# Fitting a two-helix minibinder to TerB

The surface this binder covers on TerB, a tellurite resistance protein from Hyphomicrobiales, is made of several helices and the loops beside them. Leucine, valine and alanine line much of it, with charged side chains scattered among them. A 64-residue minibinder lays two helices across this surface.

The target sequence: MGFAVEKSRTIISAMILGRKVTAQDVAWLRREVFADGEVTRESAEELFAVVRAGMSNAPEWTELFVELITDYVVWQSRPTGVVTDEEAEWLIGRADECKSLDALAALVNVLAEAHRAPQWFVTAVRARALQWPGVEAALRARA

The starting binder: RRTRAALLLAALRNLLHEIRAAEADGDDDDDDEDDVDEDALARALRMFLDIIDRIFEDWERDDQ

Predicted structure:
């Protein structure tokens, strides 16, 4: 239980309570908290809690969030490369609580990296991508 | 193998930058060149959504 673990919990708690995530925070999290790439379910829950706070975080945060959630679901859960029904259900539930571009990007990136996933999960992610408000704007621009 | 994921993240980064530029639109009243900003946001959005469509197309082909 090093000092870095205690400091990371304080920083993450502040972000959950609505403190914006800066590029410096992301660099620190990558170096000190996620250096070995391991993401636990507990960390994944905290990452989603930061997104649920709804702050306009640095773009680097969105990248970190998407990468870590994908690593957790696809590469660190067994079997590797596979989205299980259990993880798919959890992921959809967390994403629905956020209703943000960060959450949508994580869902889609999981599908971009996964070798296999339940068909219902693929369908569910597609439905959410089509309902994202930016799609309406994009369809108008292309018309 | 992870090329689509890398493209998705790059398009996402660009889209986030363009969304923030649009939200900060207080300096957007100089009209002669401002259509470029709307084009840039629309292009970023189209690229992001095009990559998403390709990911779903891949799943439709492979998941049969």

Every structure here is a model, and computation alone decides whether a change helps, hurts or leaves binding as it was. Each step applies a few swaps to the current lead, the best binder so far, and is compared with it.

## Helix 1 and the neighboring face of helix 2

What happens when the binder takes Leu16 to Arg, Ile52 to Phe and Ile55 to Leu? The combination is predicted to impair binding severely. In the starting design, Leu16 rests against the target's Pro59, Thr62 and Leu101, while the two isoleucines cover its Val108, Leu111 and Ala112. The variant cannot be placed reliably. A long charged chain or a bulky ring may fit these largely nonpolar spots poorly.

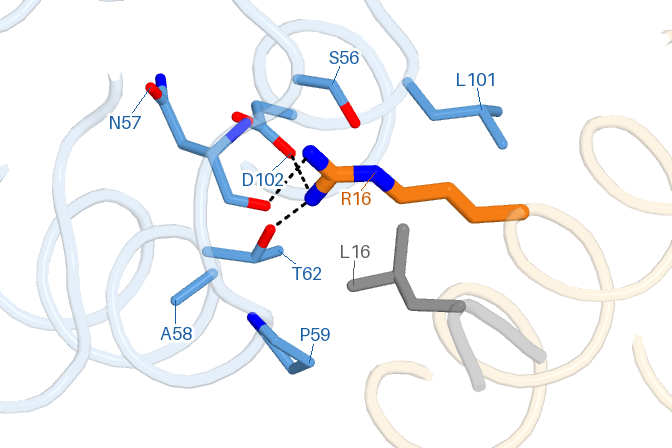
Binder Leu16 to Arg near target Pro59, Thr62 and Leu101, with the old side chain gray, the new one orange and target residues blue. Dashes in these pictures mark polar contacts in a single prediction; the text goes by what most predictions agree on, which may be fewer bonds.

How do Leu12 to Tyr and Arg20 to Ser fare? They come out behind in the prediction. Tyr12 keeps leucine's partners and adds hydrogen bonds to the target's Leu101 backbone and Asp102. However, Ser20 gives up arginine's hydrogen bond to the target's Asn57 backbone, the binder shifts, and its Phe48 leaves target Leu101. New hydrogen bonds need not mean a better fit.

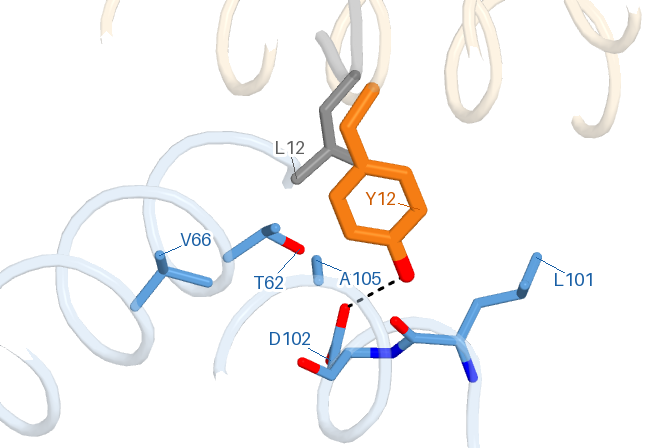
Binder Leu12 to Tyr among target Thr62, Leu101, Asp102 and Ala105.

What about Leu15 to Lys with Leu45 to Phe? This pair is expected to reduce affinity sharply. Leu15 only grazes the target's Leu101 and Trp132, while Leu45 lies against the target's stretch from Trp132 to Ala138. No dependable binding arrangement emerges, so charge near a greasy patch and crowding by the ring both remain possible causes.

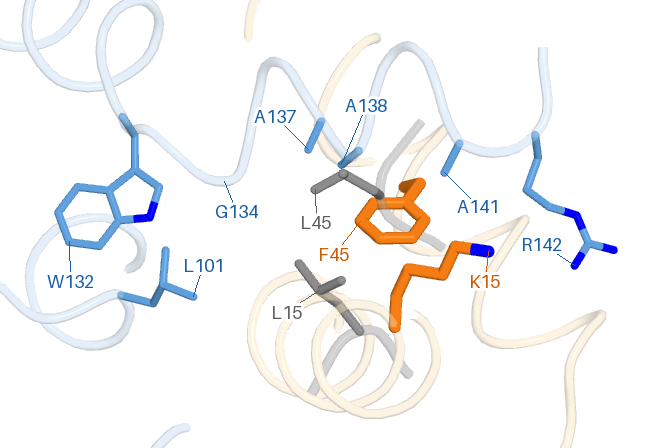
Binder Leu45 to Phe and Leu15 to Lys beside target Leu101, Trp132 and Ala138.

Where do Leu9 to Val and Glu60 to Leu take the design? Together they are predicted to be deleterious. Val9 still meets the target's Val66 and also touches its Glu63. At binder position 60, leucine cannot form glutamate's salt bridge to target Arg126 and finds no lasting partner, a plausible source of the setback.

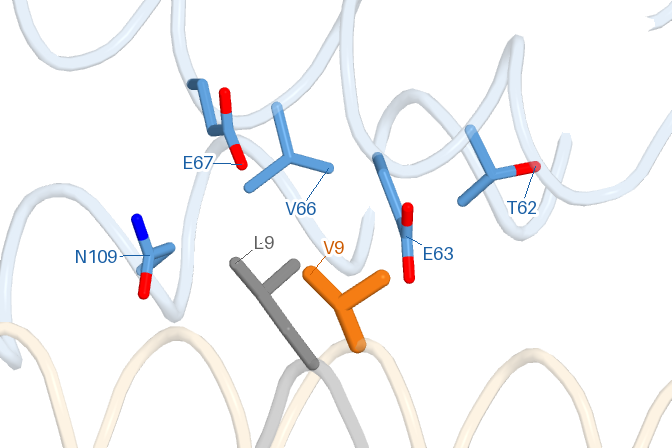
Binder Leu9 to Val near target Glu63 and Val66.

What comes of Leu8 to Val, Leu16 to Tyr and Arg20 to Glu? The trio falls far behind in the prediction. The shorter Val8 keeps the target's Val108 but loses Asn109. Tyr16 trades target Pro59 for hydrogen bonds to Asp102, and Glu20 merely brushes target Ser56. As with Tyr12, bonding to Asp102 accompanies a displaced binder whose Phe48 leaves target Leu101.

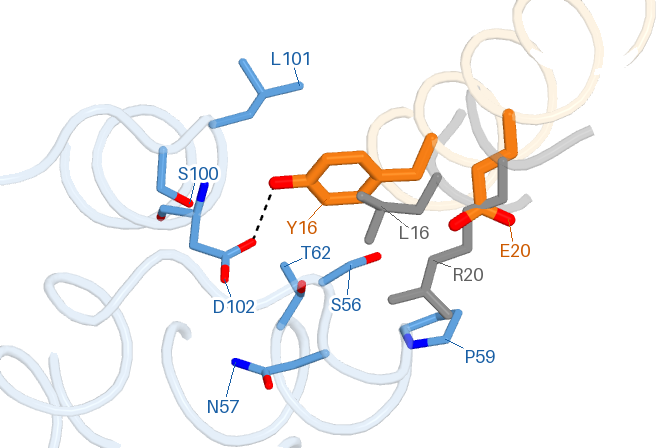
Binder Leu16 to Tyr and Arg20 to Glu near target Ser56, Pro59, Leu101 and Asp102.

## Along helix 2

How does the binder respond to Leu45 to Val and Glu60 to His? The step is predicted to be neutral, so the current lead stays. Val45 drops out of steady contact, suggesting that leucine's packing there is dispensable. His60 replaces the salt bridge to target Arg126 with a hydrogen bond and packing, so a polar partner may be enough for that arginine.

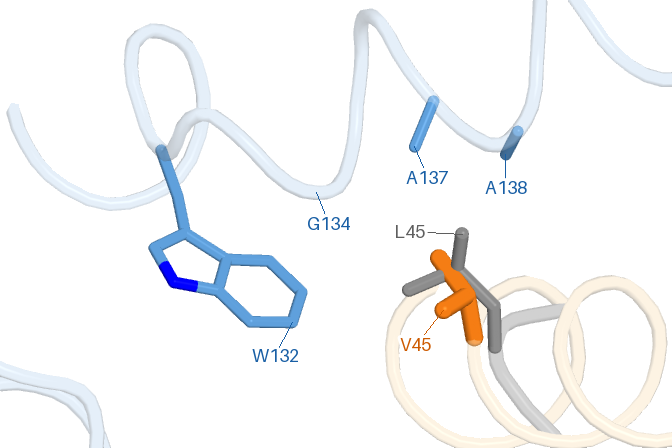
Binder Leu45 to Val beside target Trp132, Gly134, Ala137 and Ala138.

What follows from Leu8 to Ile, Arg20 to Gly and Leu49 to Phe? These swaps are expected to reduce affinity. Ile8, branched close to the backbone like valine, also loses target Asn109. Gly20 has no side chain to reach target Asn57. Phe49 keeps the target's Val135 but exchanges Trp132 for Leu104 and Ala129; its own effect cannot be separated from those losses.

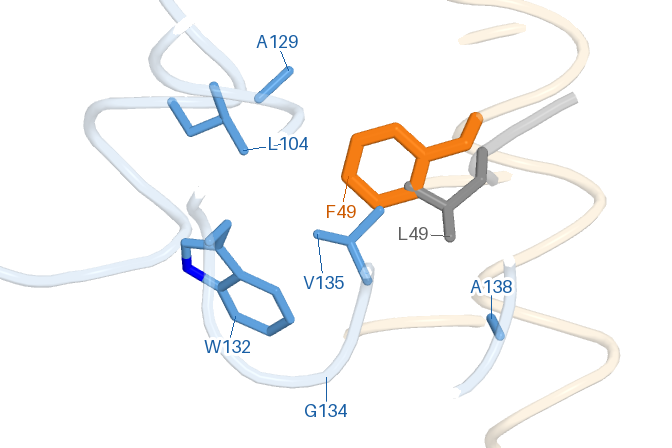
Binder Leu49 to Phe among target Leu104, Ala129, Trp132 and Val135.

And Arg2 to Gln, Ala42 to Gln and Phe56 to Leu? They are predicted to impair binding greatly, leaving the binder's position uncertain. Arg2 and Ala42 hardly reach the target, whereas Phe56 nestles among its Leu111, Val122, Val125 and Arg126. That makes the lost ring the likeliest cause, since leucine may fill the space less well.

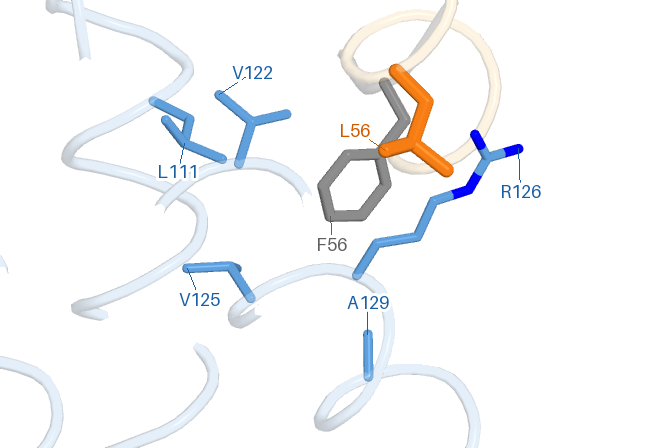
Binder Phe56 to Leu, with the variant overlaid on the earlier design's pose, near target Leu111, Val122, Val125 and Arg126.

What is the effect of Leu15 to Ala, Phe48 to Asp and Asp50 to Glu? A large drop in affinity is expected, and the model finds no convincing complex. Leu15 and Asp50 make little or no target contact, but Phe48 sits against the target's Leu101 and Trp132. Burying aspartate there would probably cost its contact with water and offer no charged partner in return.

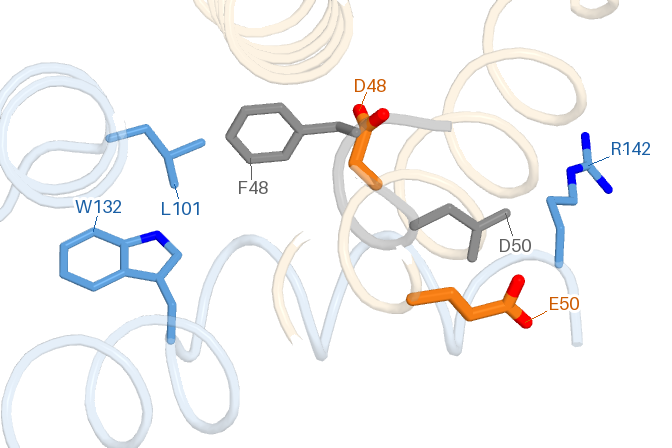
Binder Phe48 to Asp and Asp50 to Glu, with target Leu101, Trp132 and Arg142.

Do Arg46 to Gln and Asp63 to Lys change anything? Predicted binding stays about level, and neither swap is kept. Gln46 lets go of target Arg142, while binder position 63 only skims target Gln119 with either charge. Both positions appear peripheral.

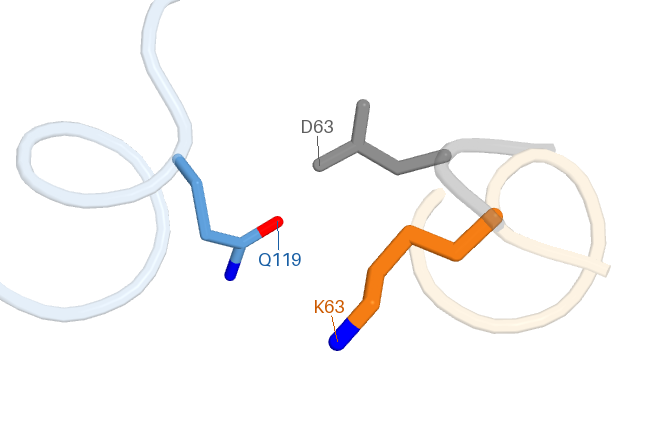
Binder Asp63 to Lys near target Gln119.

## Across both helices

How do His17 to Tyr, Ala42 to Leu and Leu45 to His work out? They are predicted to improve binding, and all three pass into the current lead. Tyr17 just grazes target Pro59, while Leu42 reaches target Leu139, which alanine did not. His45 keeps the target's Trp132 and Gly134 and trades Ala137 and Ala138 for Val135.

The binder's Ile19 and Leu41 also settle onto target Val135, and its Glu23 forms a hydrogen bond to target Ser56. Broader nonpolar coverage may explain the gain, though no single swap can claim it.

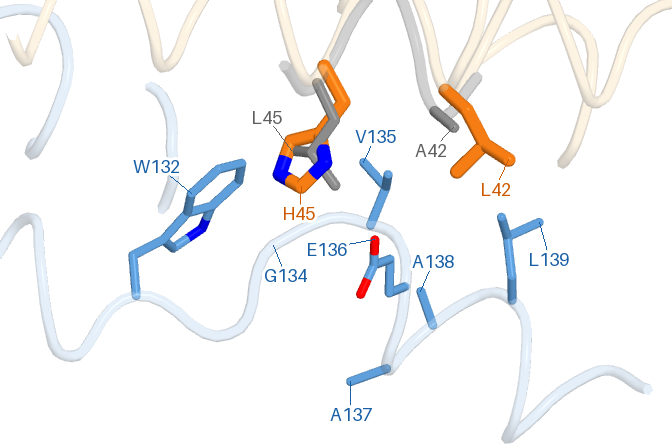
Binder Leu45 to His and Ala42 to Leu along target Trp132, Gly134, Val135 and Leu139.

What do Arg20 to Tyr and Ile52 to Phe do to this design? The variant comes out far behind in the prediction, without a trustworthy placement. Tyrosine replaces an arginine that touches the target's Ser56 and Pro59 and bonds to the Asn57 backbone. Phe52 appears in a steep decline for the second time, hinting that there is little room beside target Val108.

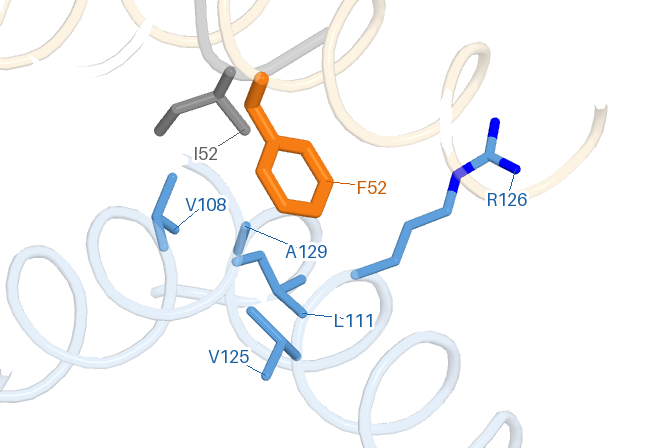
Binder Ile52 to Phe near target Val108, Leu111 and Val125.

What of Ala22 to Ser, Phe48 to His and Phe56 to Trp? The set is predicted to be strongly deleterious, and again the complex is unresolved. Ala22 scarcely meets target Arg142, so the rings are likelier explanations. Histidine brings polarity to the target's Leu101 and Trp132, and tryptophan may overfill the pocket by its Leu111 and Val122.

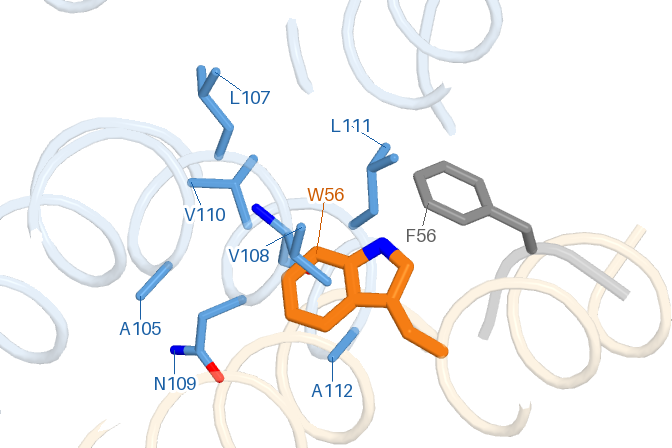
Binder Phe56 to Trp, with the variant overlaid on the earlier design's pose, near target Val108, Leu111 and Ala112.

How does Leu16 to Phe go with Phe48 to Met? The pair is expected to reduce affinity substantially, with no clear way to dock. Both original residues lean on target Leu101, and both replacements are hydrophobic, so shape probably matters here. Phenylalanine may crowd position 16, while flexible methionine lacks the flat face of the ring it replaces.

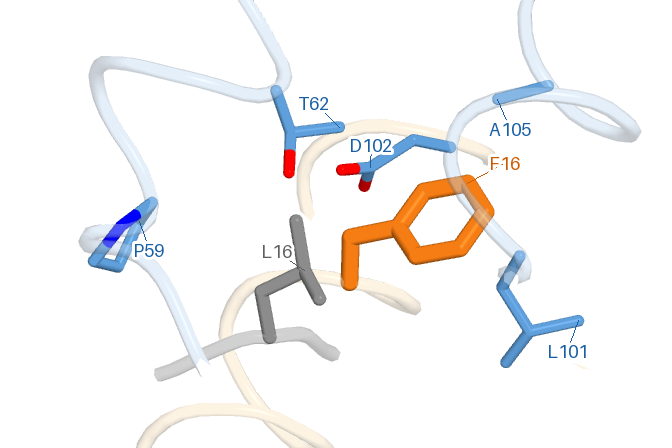
Binder Leu16 to Phe near target Pro59, Thr62 and Leu101.

What results from Leu8 to Gln and Leu41 to Glu? Predicted binding is heavily impaired, and the binder finds no reliable seat. Leu8 had covered the target's Val108 and Asn109, and Leu41 its Val135 and Leu139. Polar replacements plausibly weaken these two largely nonpolar contacts.

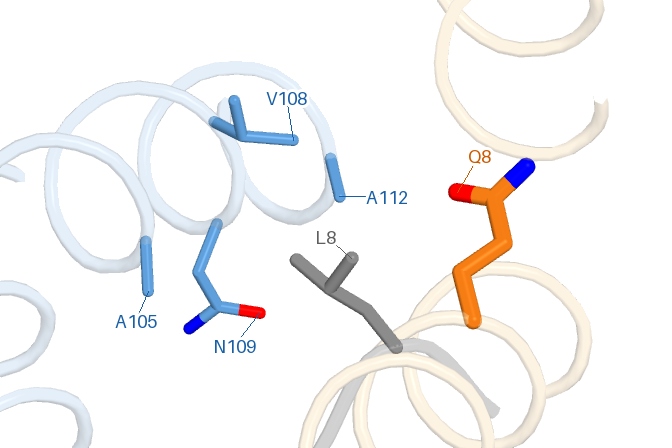
Binder Leu8 to Gln beside target Ala105, Val108, Asn109 and Ala112.

## The target-facing side of helix 1

How do Arg13 to Glu, Glu23 to Lys and Ile52 to Val compare? They land far behind in the prediction. Glu13 turns a salt bridge with target Glu63 into a meeting of like charges. Lys23 abandons target Ser56 and lies against target Arg142, another like charge, while binder Ile19 and Leu42 lose target Val135 and Leu139, respectively. Val52 still touches target Val108, so the charge reversals are the more obvious explanation.

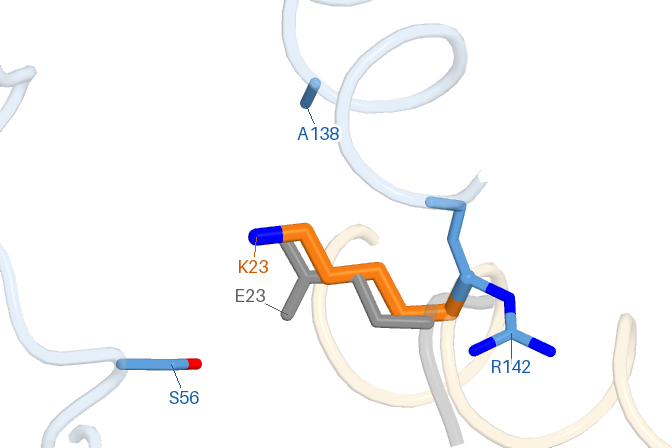
Binder Glu23 to Lys with target Ser56, Ala138 and Arg142.

What happens with Leu8 to Phe and Leu16 to Val? The pair is expected to enhance affinity, and both swaps join the current lead. Phe8 keeps the target's Val108 and Asn109 and extends to Ala105. Val16 holds the target's Pro59 and Thr62 but releases Leu101. Meanwhile binder Leu9, Leu12 and Ala22 gain target Asn109, Val66 and Arg142, respectively. More bulk at 8 and less at 16 may seat the helix better, though neither is tested alone.

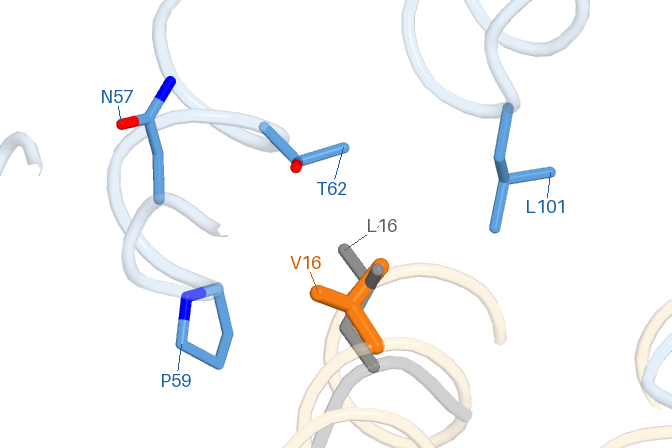
Binder Leu16 to Val near target Pro59, Thr62 and Leu101.

What difference do Arg13 to Lys and Glu60 to Asp make? Affinity is expected to be essentially unchanged, so the current lead stands. Lys13 preserves the salt bridge to target Glu63 and also touches the target's Pro59 and Glu60. The binder's Asp60 still pairs with target Arg126. At these positions, charge seems to matter more than exact length.

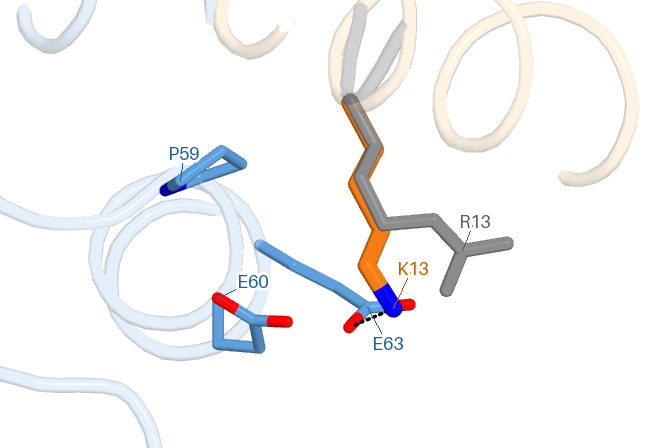
Binder Arg13 to Lys near target Pro59, Glu60 and Glu63.

## What TerB wants from a binder

The best design overall carries Leu8 to Phe, Leu16 to Val, His17 to Tyr, Ala42 to Leu and Leu45 to His. It comes out far ahead of the start in the prediction, with a confidently modeled interface.

The final sequence: RRTRAALFLAALRNLVYEIRAAEADGDDDDDDEDDVDEDALLRAHRMFLDIIDRIFEDWERDDQ

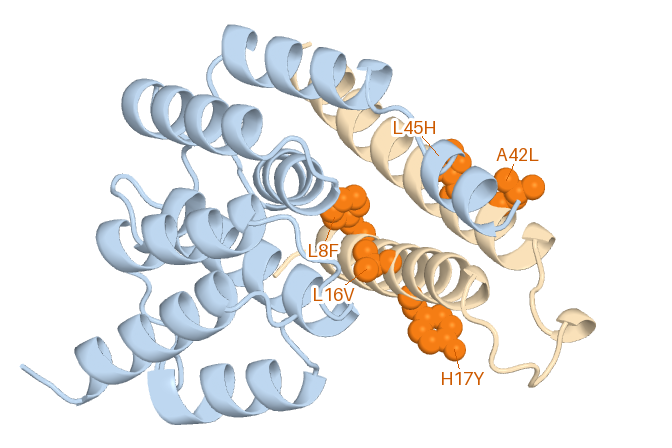
The final complex, with the target pale blue, the binder pale orange and side chains that differ from the start as orange spheres.

Because the swaps come in groups, each preference is an inference. On helix 1, the predictions favor a broad nonpolar side chain at binder position 8, over the target's Ala105, Val108 and Asn109, with leucine at 12 and a compact hydrophobic residue at 16. They also favor a positive charge at 13, facing target Glu63, and arginine at 20, reaching the target's Asn57 backbone.

On helix 2, they favor keeping Phe48 against target Leu101, Ile52 against target Val108, and Phe56 in the pocket by target Leu111 and Val122. Binder Trp59, never varied, packs nearby and hydrogen-bonds to the target's Leu111 backbone. Leu41 and His45, joined by Ile19 from helix 1, cover target Val135. Position 60 suits an acidic or hydrogen-bonding partner for target Arg126.

The predictions disfavor large side chains at binder position 16, a ring at 52, and replacing Phe48, Phe56 or Arg20. They also weigh against polar groups on the nonpolar patches, like charges face to face, and hydrogen bonds gained at the price of shifting the binder.